# Side-chain swaps in a minibinder for proteasome assembly chaperone 3

The target was proteasome assembly chaperone 3 from Agaricomycetes.

Target sequence: MLEDVATDVVVQQFADRILVLVTQLGKVGSLIQASIPPTSVLPSVPPPNPNEPEIRPLPPPPPAIQLTPLFGTAPSEHMQTMHSLYVSQIATIVWVTKAQGIAEGTPRRNVVVGIALKRKPEGLSDSGRPYEKAVFCGVMDMLREILES

Starting binder: SLEAEREAEVAAASDAQLQRAFSEILRKAKEWARRRGRNANRSRVEEGDSFTRVAAEELREVIAEEAQ

Here is the predicted structure of the unmutated complex.
């Protein structure tokens, strides 16, 4: 439950790909594949801000990430941007988490992400970013909990 | 090749067919996660089925249901 919205995060690993589904709508929505050249260096997780030590920093998505839409359309340009941000961040977390236990030279699996998000509550203005940021960070916390267990 | 045929099937499917196929994958994954407490072990990188094979199989089931 994030911001009073039921939110499912599901991770399923295949031999060749990793599937991550994030849904607030009980369905898949849009499906987007993230890939990265095998020579790209993965980021480190930044140290926590001393002023906010309980916040877990996110590894910044590498600029080399390539996103390939597989199906579905975002309902707006804003939501399309949100989908791209979610997919990039999710894939980065998956790759960074997997790298901690993987021998050098093991190929990275592409990450396929399904995204279905509810529209922000009616009445929020352009300053509805705190709601969207809270949901985003909550999803990333749920994902990291799943991958670390 | 079999993998290329599977990829072509997925590529040819409509958005609605893919949506139903992946909604079924979601449903099955949630059911498995509900049960995994007894059999879940963190041990190794998981080796499993091909993503494309699983997607093609779910898509074939969707198409078969439409034909009935």

All structures and outcomes here were computed by predicting and comparing interfaces, and none was measured.

## 1. Q19L+V54F

The first candidate changed two binder helices. In helix 2, Q19 hydrogen-bonded to the backbone of target V28 and G29 and touched F71; in helix 3, V54 rested against target F14. Predicted binding was greatly reduced, and no reliable complex emerged. Leucine cannot make glutamine's side-chain hydrogen bonds, and phenylalanine may have been too bulky, so either swap could have been responsible.

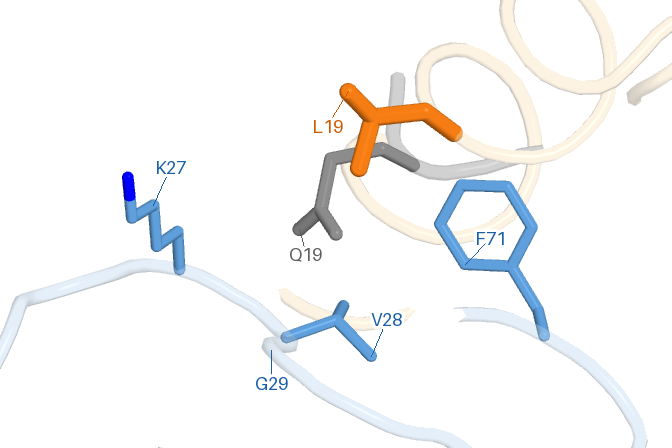
Q19L near target V28, G29 and F71, with the old side chain gray, the new one orange and target residues blue. The close-ups each come from a single predicted structure, whose polar contacts are dashed; the text follows the consensus of the predictions, so the two can differ.

## 2. N41K+T52Y

The binder's loop residue N41 had no steady partner, while T52 in helix 3 only grazed target D16 and R17. The calculation strongly favored this pair, and both swaps were carried forward. K41 now lay against target I146 and Y52 against target R17, and binder D15 gained a hydrogen bond to the backbone of target G72. The longer side chains probably reached surface that the short ones had left uncovered.

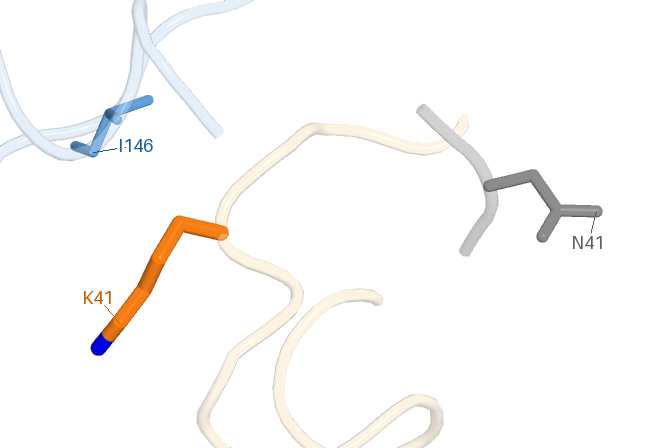
N41K beside target I146, with the old binder laid onto the new pose.

## 3. L18M+Y52W

L18 in helix 2 touched target F71, and the newly installed Y52 touched target R17. Against the best design so far, predicted affinity decreased sharply. The binder could not be placed with confidence. Flexible methionine or the larger tryptophan ring may have fitted poorly, but their effects could not be separated.

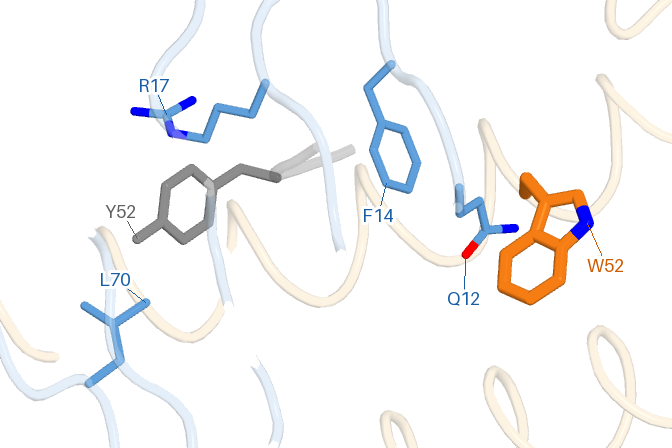
Y52W laid onto the earlier pose, near target Q12, F14, R17 and L70.

## 4. D15S+F51E

D15 in helix 2 contacted target F71 and the G72 backbone, while F51 in helix 3 nestled among target F14, R17 and V112. The predicted effect was strongly negative, with no dependable binding arrangement. Glutamate would have put a charge into a largely nonpolar site beside target D16, a plausible cost, although shortening D15 may also have mattered.

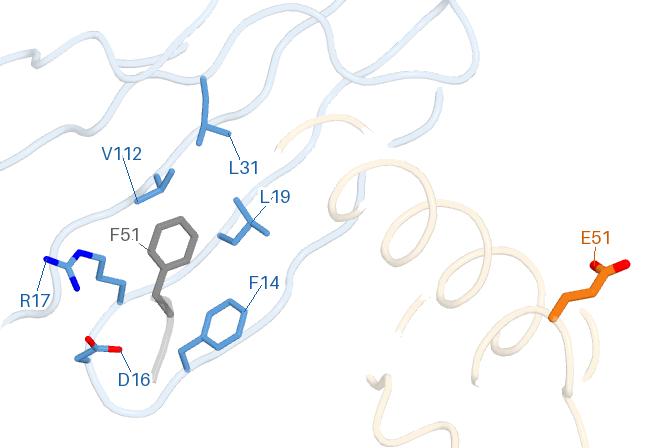
F51E laid onto the earlier pose, among target F14, D16, R17 and V112.

## 5. V45Y+D49W

V45, on the binder's strand, leaned on target Q12, and loop residue D49 shared a backbone hydrogen bond with target A15. The two aromatics were predicted to impair binding severely. Their contacts remained uncertain, but large rings may have kept the two backbones from approaching closely.

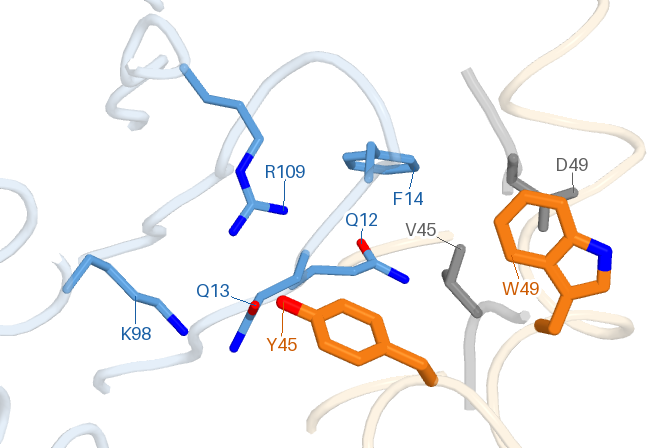
V45Y+D49W laid onto the earlier pose, near target Q12, Q13 and F14.

## 6. D15I+F22Q

Both swaps lay in helix 2, where D15 bonded to the target's G72 backbone and F22 covered target V28, L31 and F71. This candidate was heavily disfavored by the calculation and had no well-defined position on the target. Isoleucine gave up a hydrogen-bonding group and glutamine gave up a hydrophobic ring; either loss might have sufficed.

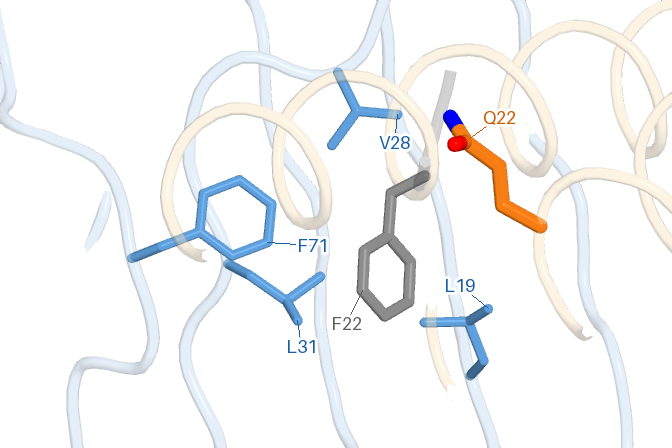
F22Q laid onto the earlier pose, facing target L19, V28, L31 and F71.

## 7. E46K+D49K

Here two acidic residues became lysines. E46 on the strand had no consistent contact, and D49 met target A15 through its backbone. Predicted binding improved, making this the best design so far.

K49 kept the bond to A15, while K46 made a backbone hydrogen bond with target Q13 and touched F14. Nearby, binder S43 bonded to target Q13, and binder R44 paired its backbone with target V11 and Q13. Neither lysine formed a salt bridge, so the benefit may have come from better strand pairing, or from less negative charge near target D16.

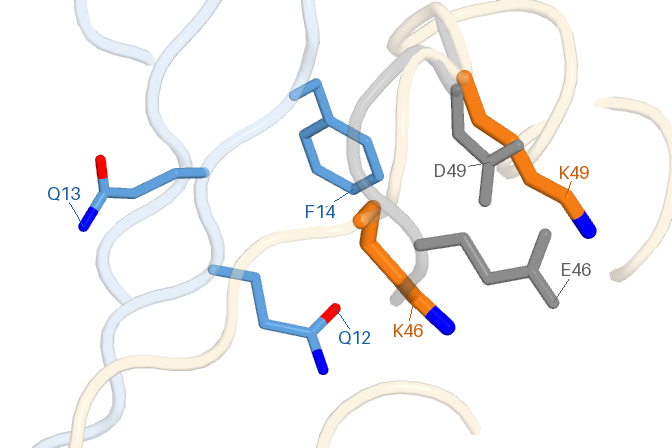
E46K+D49K alongside target Q12, Q13 and F14.

## 8. G48L

G48, in the loop after the strand, made only glancing contact with target A15. With this single swap, predicted affinity decreased steeply, and no convincing complex remained. Glycine can adopt backbone angles that other residues resist, so leucine probably strained the turn or found no room.

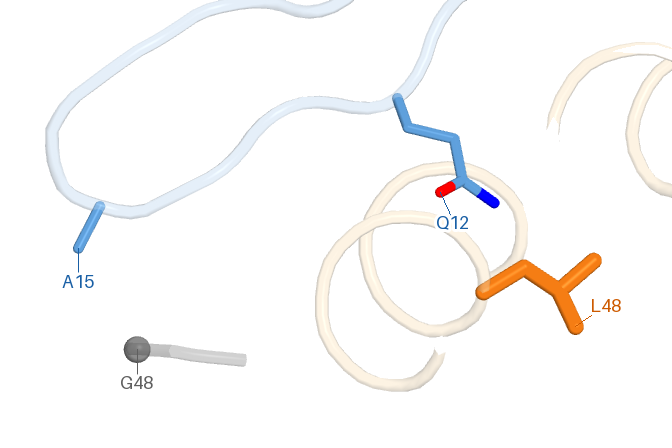
G48L laid onto the earlier pose, near target Q12 and A15.

## 9. L18V

This candidate shortened the helix 2 leucine that sat against target F71. Predicted binding was greatly reduced. Valine still touched F71, but other contacts disappeared: binder D15 with the target's G72 backbone, binder F22 with target F71, and binder L26 with target T23. A shorter, beta-branched side chain, also less suited to a helix, may have changed how the whole helix was seated.

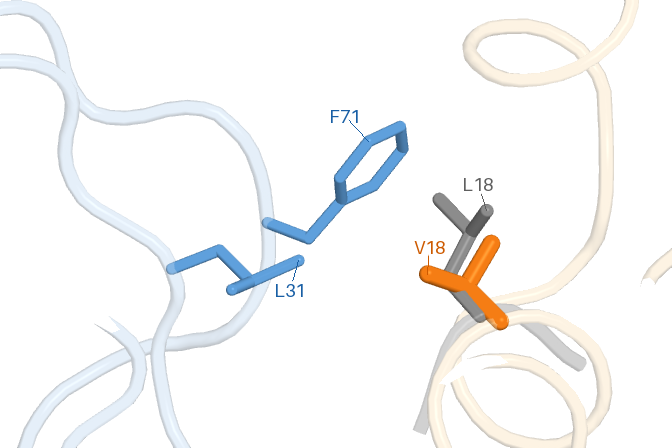
L18V beside target L31 and F71.

## 10. S43V

On the strand, S43 touched target V11 and hydrogen-bonded to target Q13. Valine was predicted to improve binding and joined the best design so far.

V43 rested against target V10 and formed backbone hydrogen bonds with target V9 and V11. Binder K41 gained a salt bridge to target D8 and a backbone bond to V9, and binder R42 reached target M142. In exchange, binder R44 lost its backbone pairing and binder V45 its packing against target Q13. Valine's preference for strands and its nonpolar surface probably encouraged this rearranged pairing.

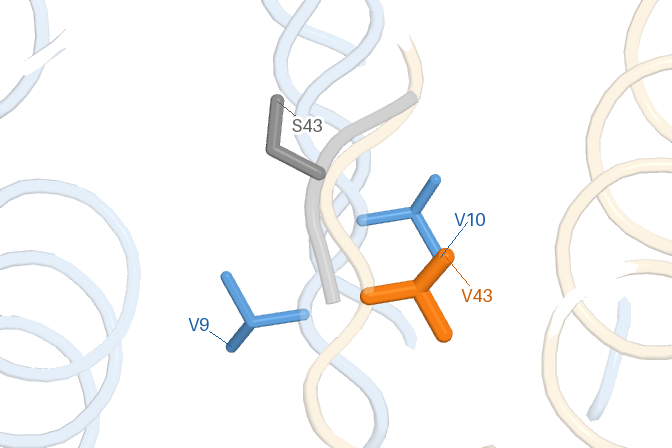
S43V beside target V9 and V10, with the old binder laid onto the new pose.

## 11. S50M

S50, in the loop just before helix 3, lightly brushed target F14, A15 and D16. Methionine had a large negative predicted effect, leaving the binder's placement unresolved. Such faint contacts did not explain the result; perhaps serine helped cap the start of the helix.

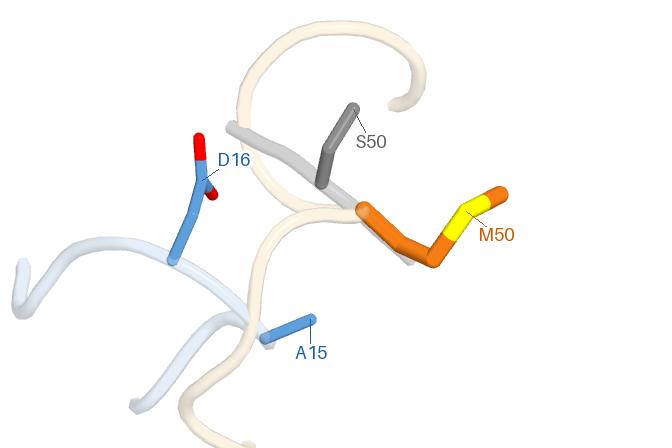
S50M laid onto the earlier pose, near target A15 and D16.

## 12. L18E+V54Y

Each of these binder residues met a target ring: L18 touched F71, and V54 touched F14. The calculation strongly disfavored the pair and offered no trustworthy complex. A charge against F71, crowding at F14, or both could have accounted for the loss.

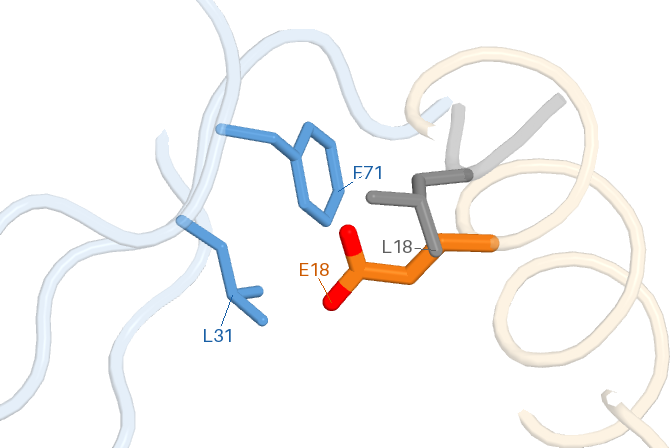
L18E laid onto the earlier pose, beside target L31 and F71.

## 13. A29L+F51Y

A29 in helix 2 sat just within reach of target V10 and Q12, while F51 occupied the site formed by target F14, R17 and V112. Enlarging both was predicted to impair binding greatly. With no reliable structure to inspect, the cause stayed open: leucine may have lacked space, or tyrosine's hydroxyl may have lacked a partner.

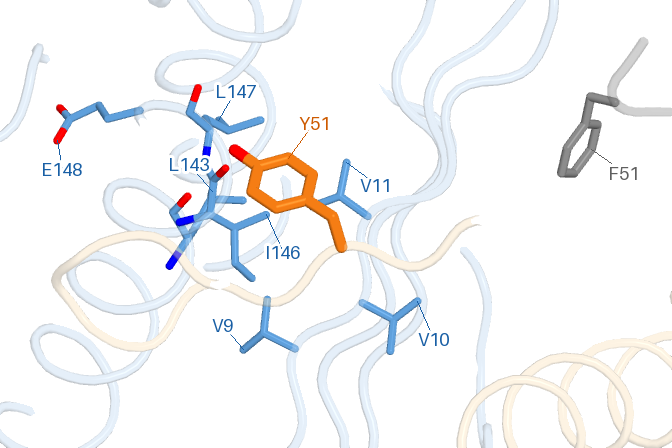
F51Y laid onto the earlier pose, with target V9, V10, V11, I146 and L147 drawn.

## 14. K41N

This swap restored the original loop residue, removing the lysine that formed a salt bridge with target D8 and a backbone bond with V9. Predicted binding was essentially unchanged, and K41 stayed.

Asparagine kept the backbone bond and hydrogen-bonded to D8. Elsewhere, binder L26 gained contact with target G26, and binder D15 lost contact with target F71. A neutral polar group apparently served as well as a charge. That hinted that T52Y had mattered more in candidate 2, although the surroundings had since changed.

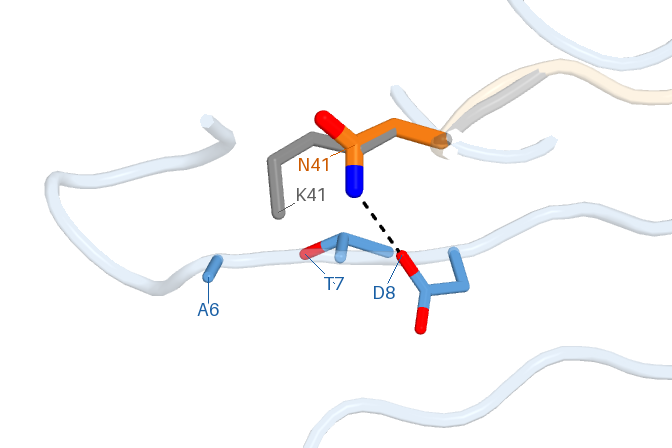
K41N near target A6, T7 and D8.

## 15. L18E+V43M

L18 touched target F71, and V43 lay against target V10 while pairing with V9 and V11. Predicted affinity decreased markedly, and no clear binding mode was found. Glutamate at position 18 was again a suspect, but it was never tested alone, and methionine may also have supported the strand less well than valine.

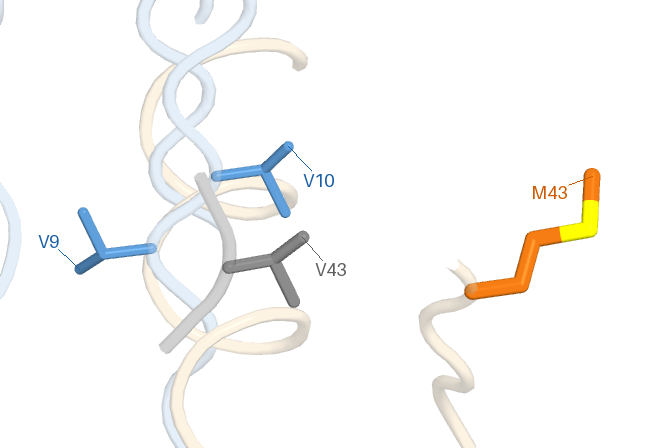
V43M laid onto the earlier pose, beside target V9 and V10.

## 16. D15F

This time D15, which contacted target F71 and bonded to the G72 backbone, was changed alone. The predicted effect was strongly negative, and the new contacts could not be established. A ring beside F71 might have seemed attractive, but the position apparently needed aspartate's size and polarity, a reading consistent with the serine and isoleucine candidates.

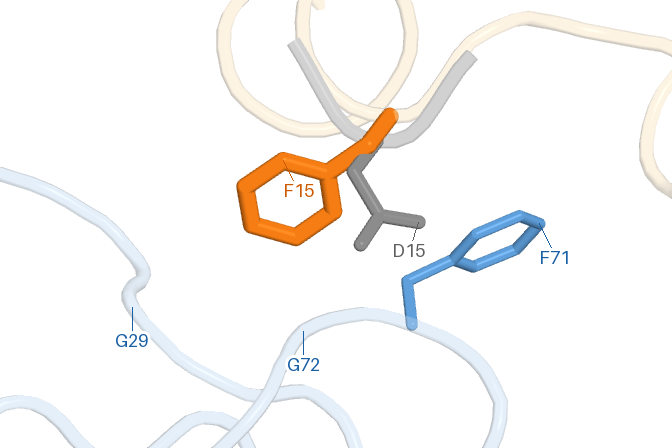
D15F near target G29, F71 and G72.

## 17. Q19L+V43W

Q19 touched target G29 and F71 and bonded to the G29 backbone, while V43 sat in the paired strand against target V10. Predicted binding was severely reduced, with no settled arrangement of the chains. The lost glutamine hydrogen bond could have explained both this result and candidate 1, though each also introduced a bulky aromatic.

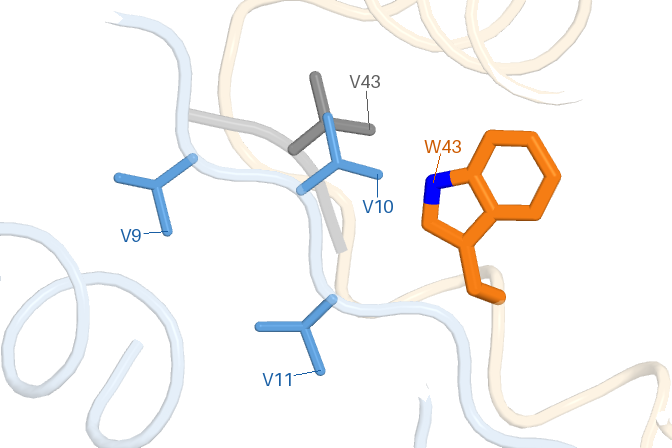
V43W laid onto the earlier pose, alongside target V9, V10 and V11.

## 18. F22I+K49E

F22 spanned target L19, V28, L31 and F71, and K49 held the loop's backbone bond to target A15. The pair was strongly disfavored by the calculation, which could not dock the binder convincingly. Isoleucine may have underfilled the hydrophobic patch, while glutamate returned a negative charge to the loop near target D16.

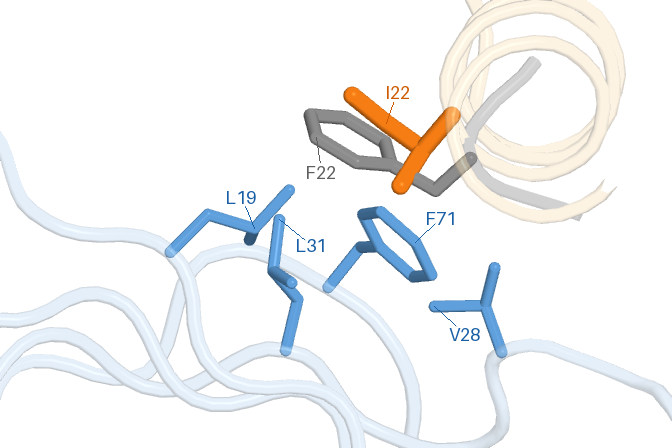
F22I among target L19, V28, L31 and F71.

## What the predictions favored

The best design overall was candidate 10, carrying N41K+S43V+E46K+D49K+T52Y. Its interface was confidently modelled, and its predicted binding was greatly improved over the start.

Final binder: SLEAEREAEVAAASDAQLQRAFSEILRKAKEWARRRGRNAKRVRVKEGKSFYRVAAEELREVIAEEAQ

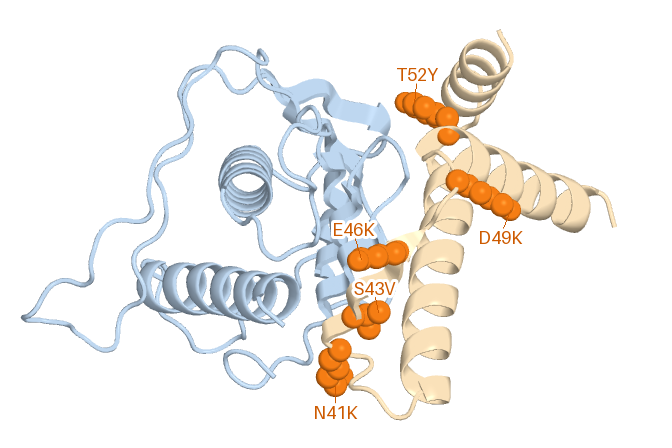
The final complex, with the target pale blue, the binder pale orange and side chains that differ from the start as orange spheres.

The predictions favored a binder with three contact regions. On helix 2, leucines at 18 and 26 and phenylalanine at 22 covered the target's hydrophobic surface around L21, V28, L31 and F71. Polar binder residues flanked them, with D15 and Q19 bonding to the target backbone and K30 forming a salt bridge with target D8.

Along the strand, they favored backbone pairing with target V9 through A15, with compact valines at binder positions 43 and 45. Lysines at 46 and 49 were preferred, as a pair, to acidic residues, and either lysine or asparagine suited position 41. On helix 3, they favored F51 and a small V54 against target F14, with tyrosine at 52 against target R17.

The clearest things to avoid were valine at binder position 18, phenylalanine at 15, and larger residues in place of G48 or S50. Paired swaps also argued, less directly, against charges in the hydrophobic contacts and extra bulk along the strand.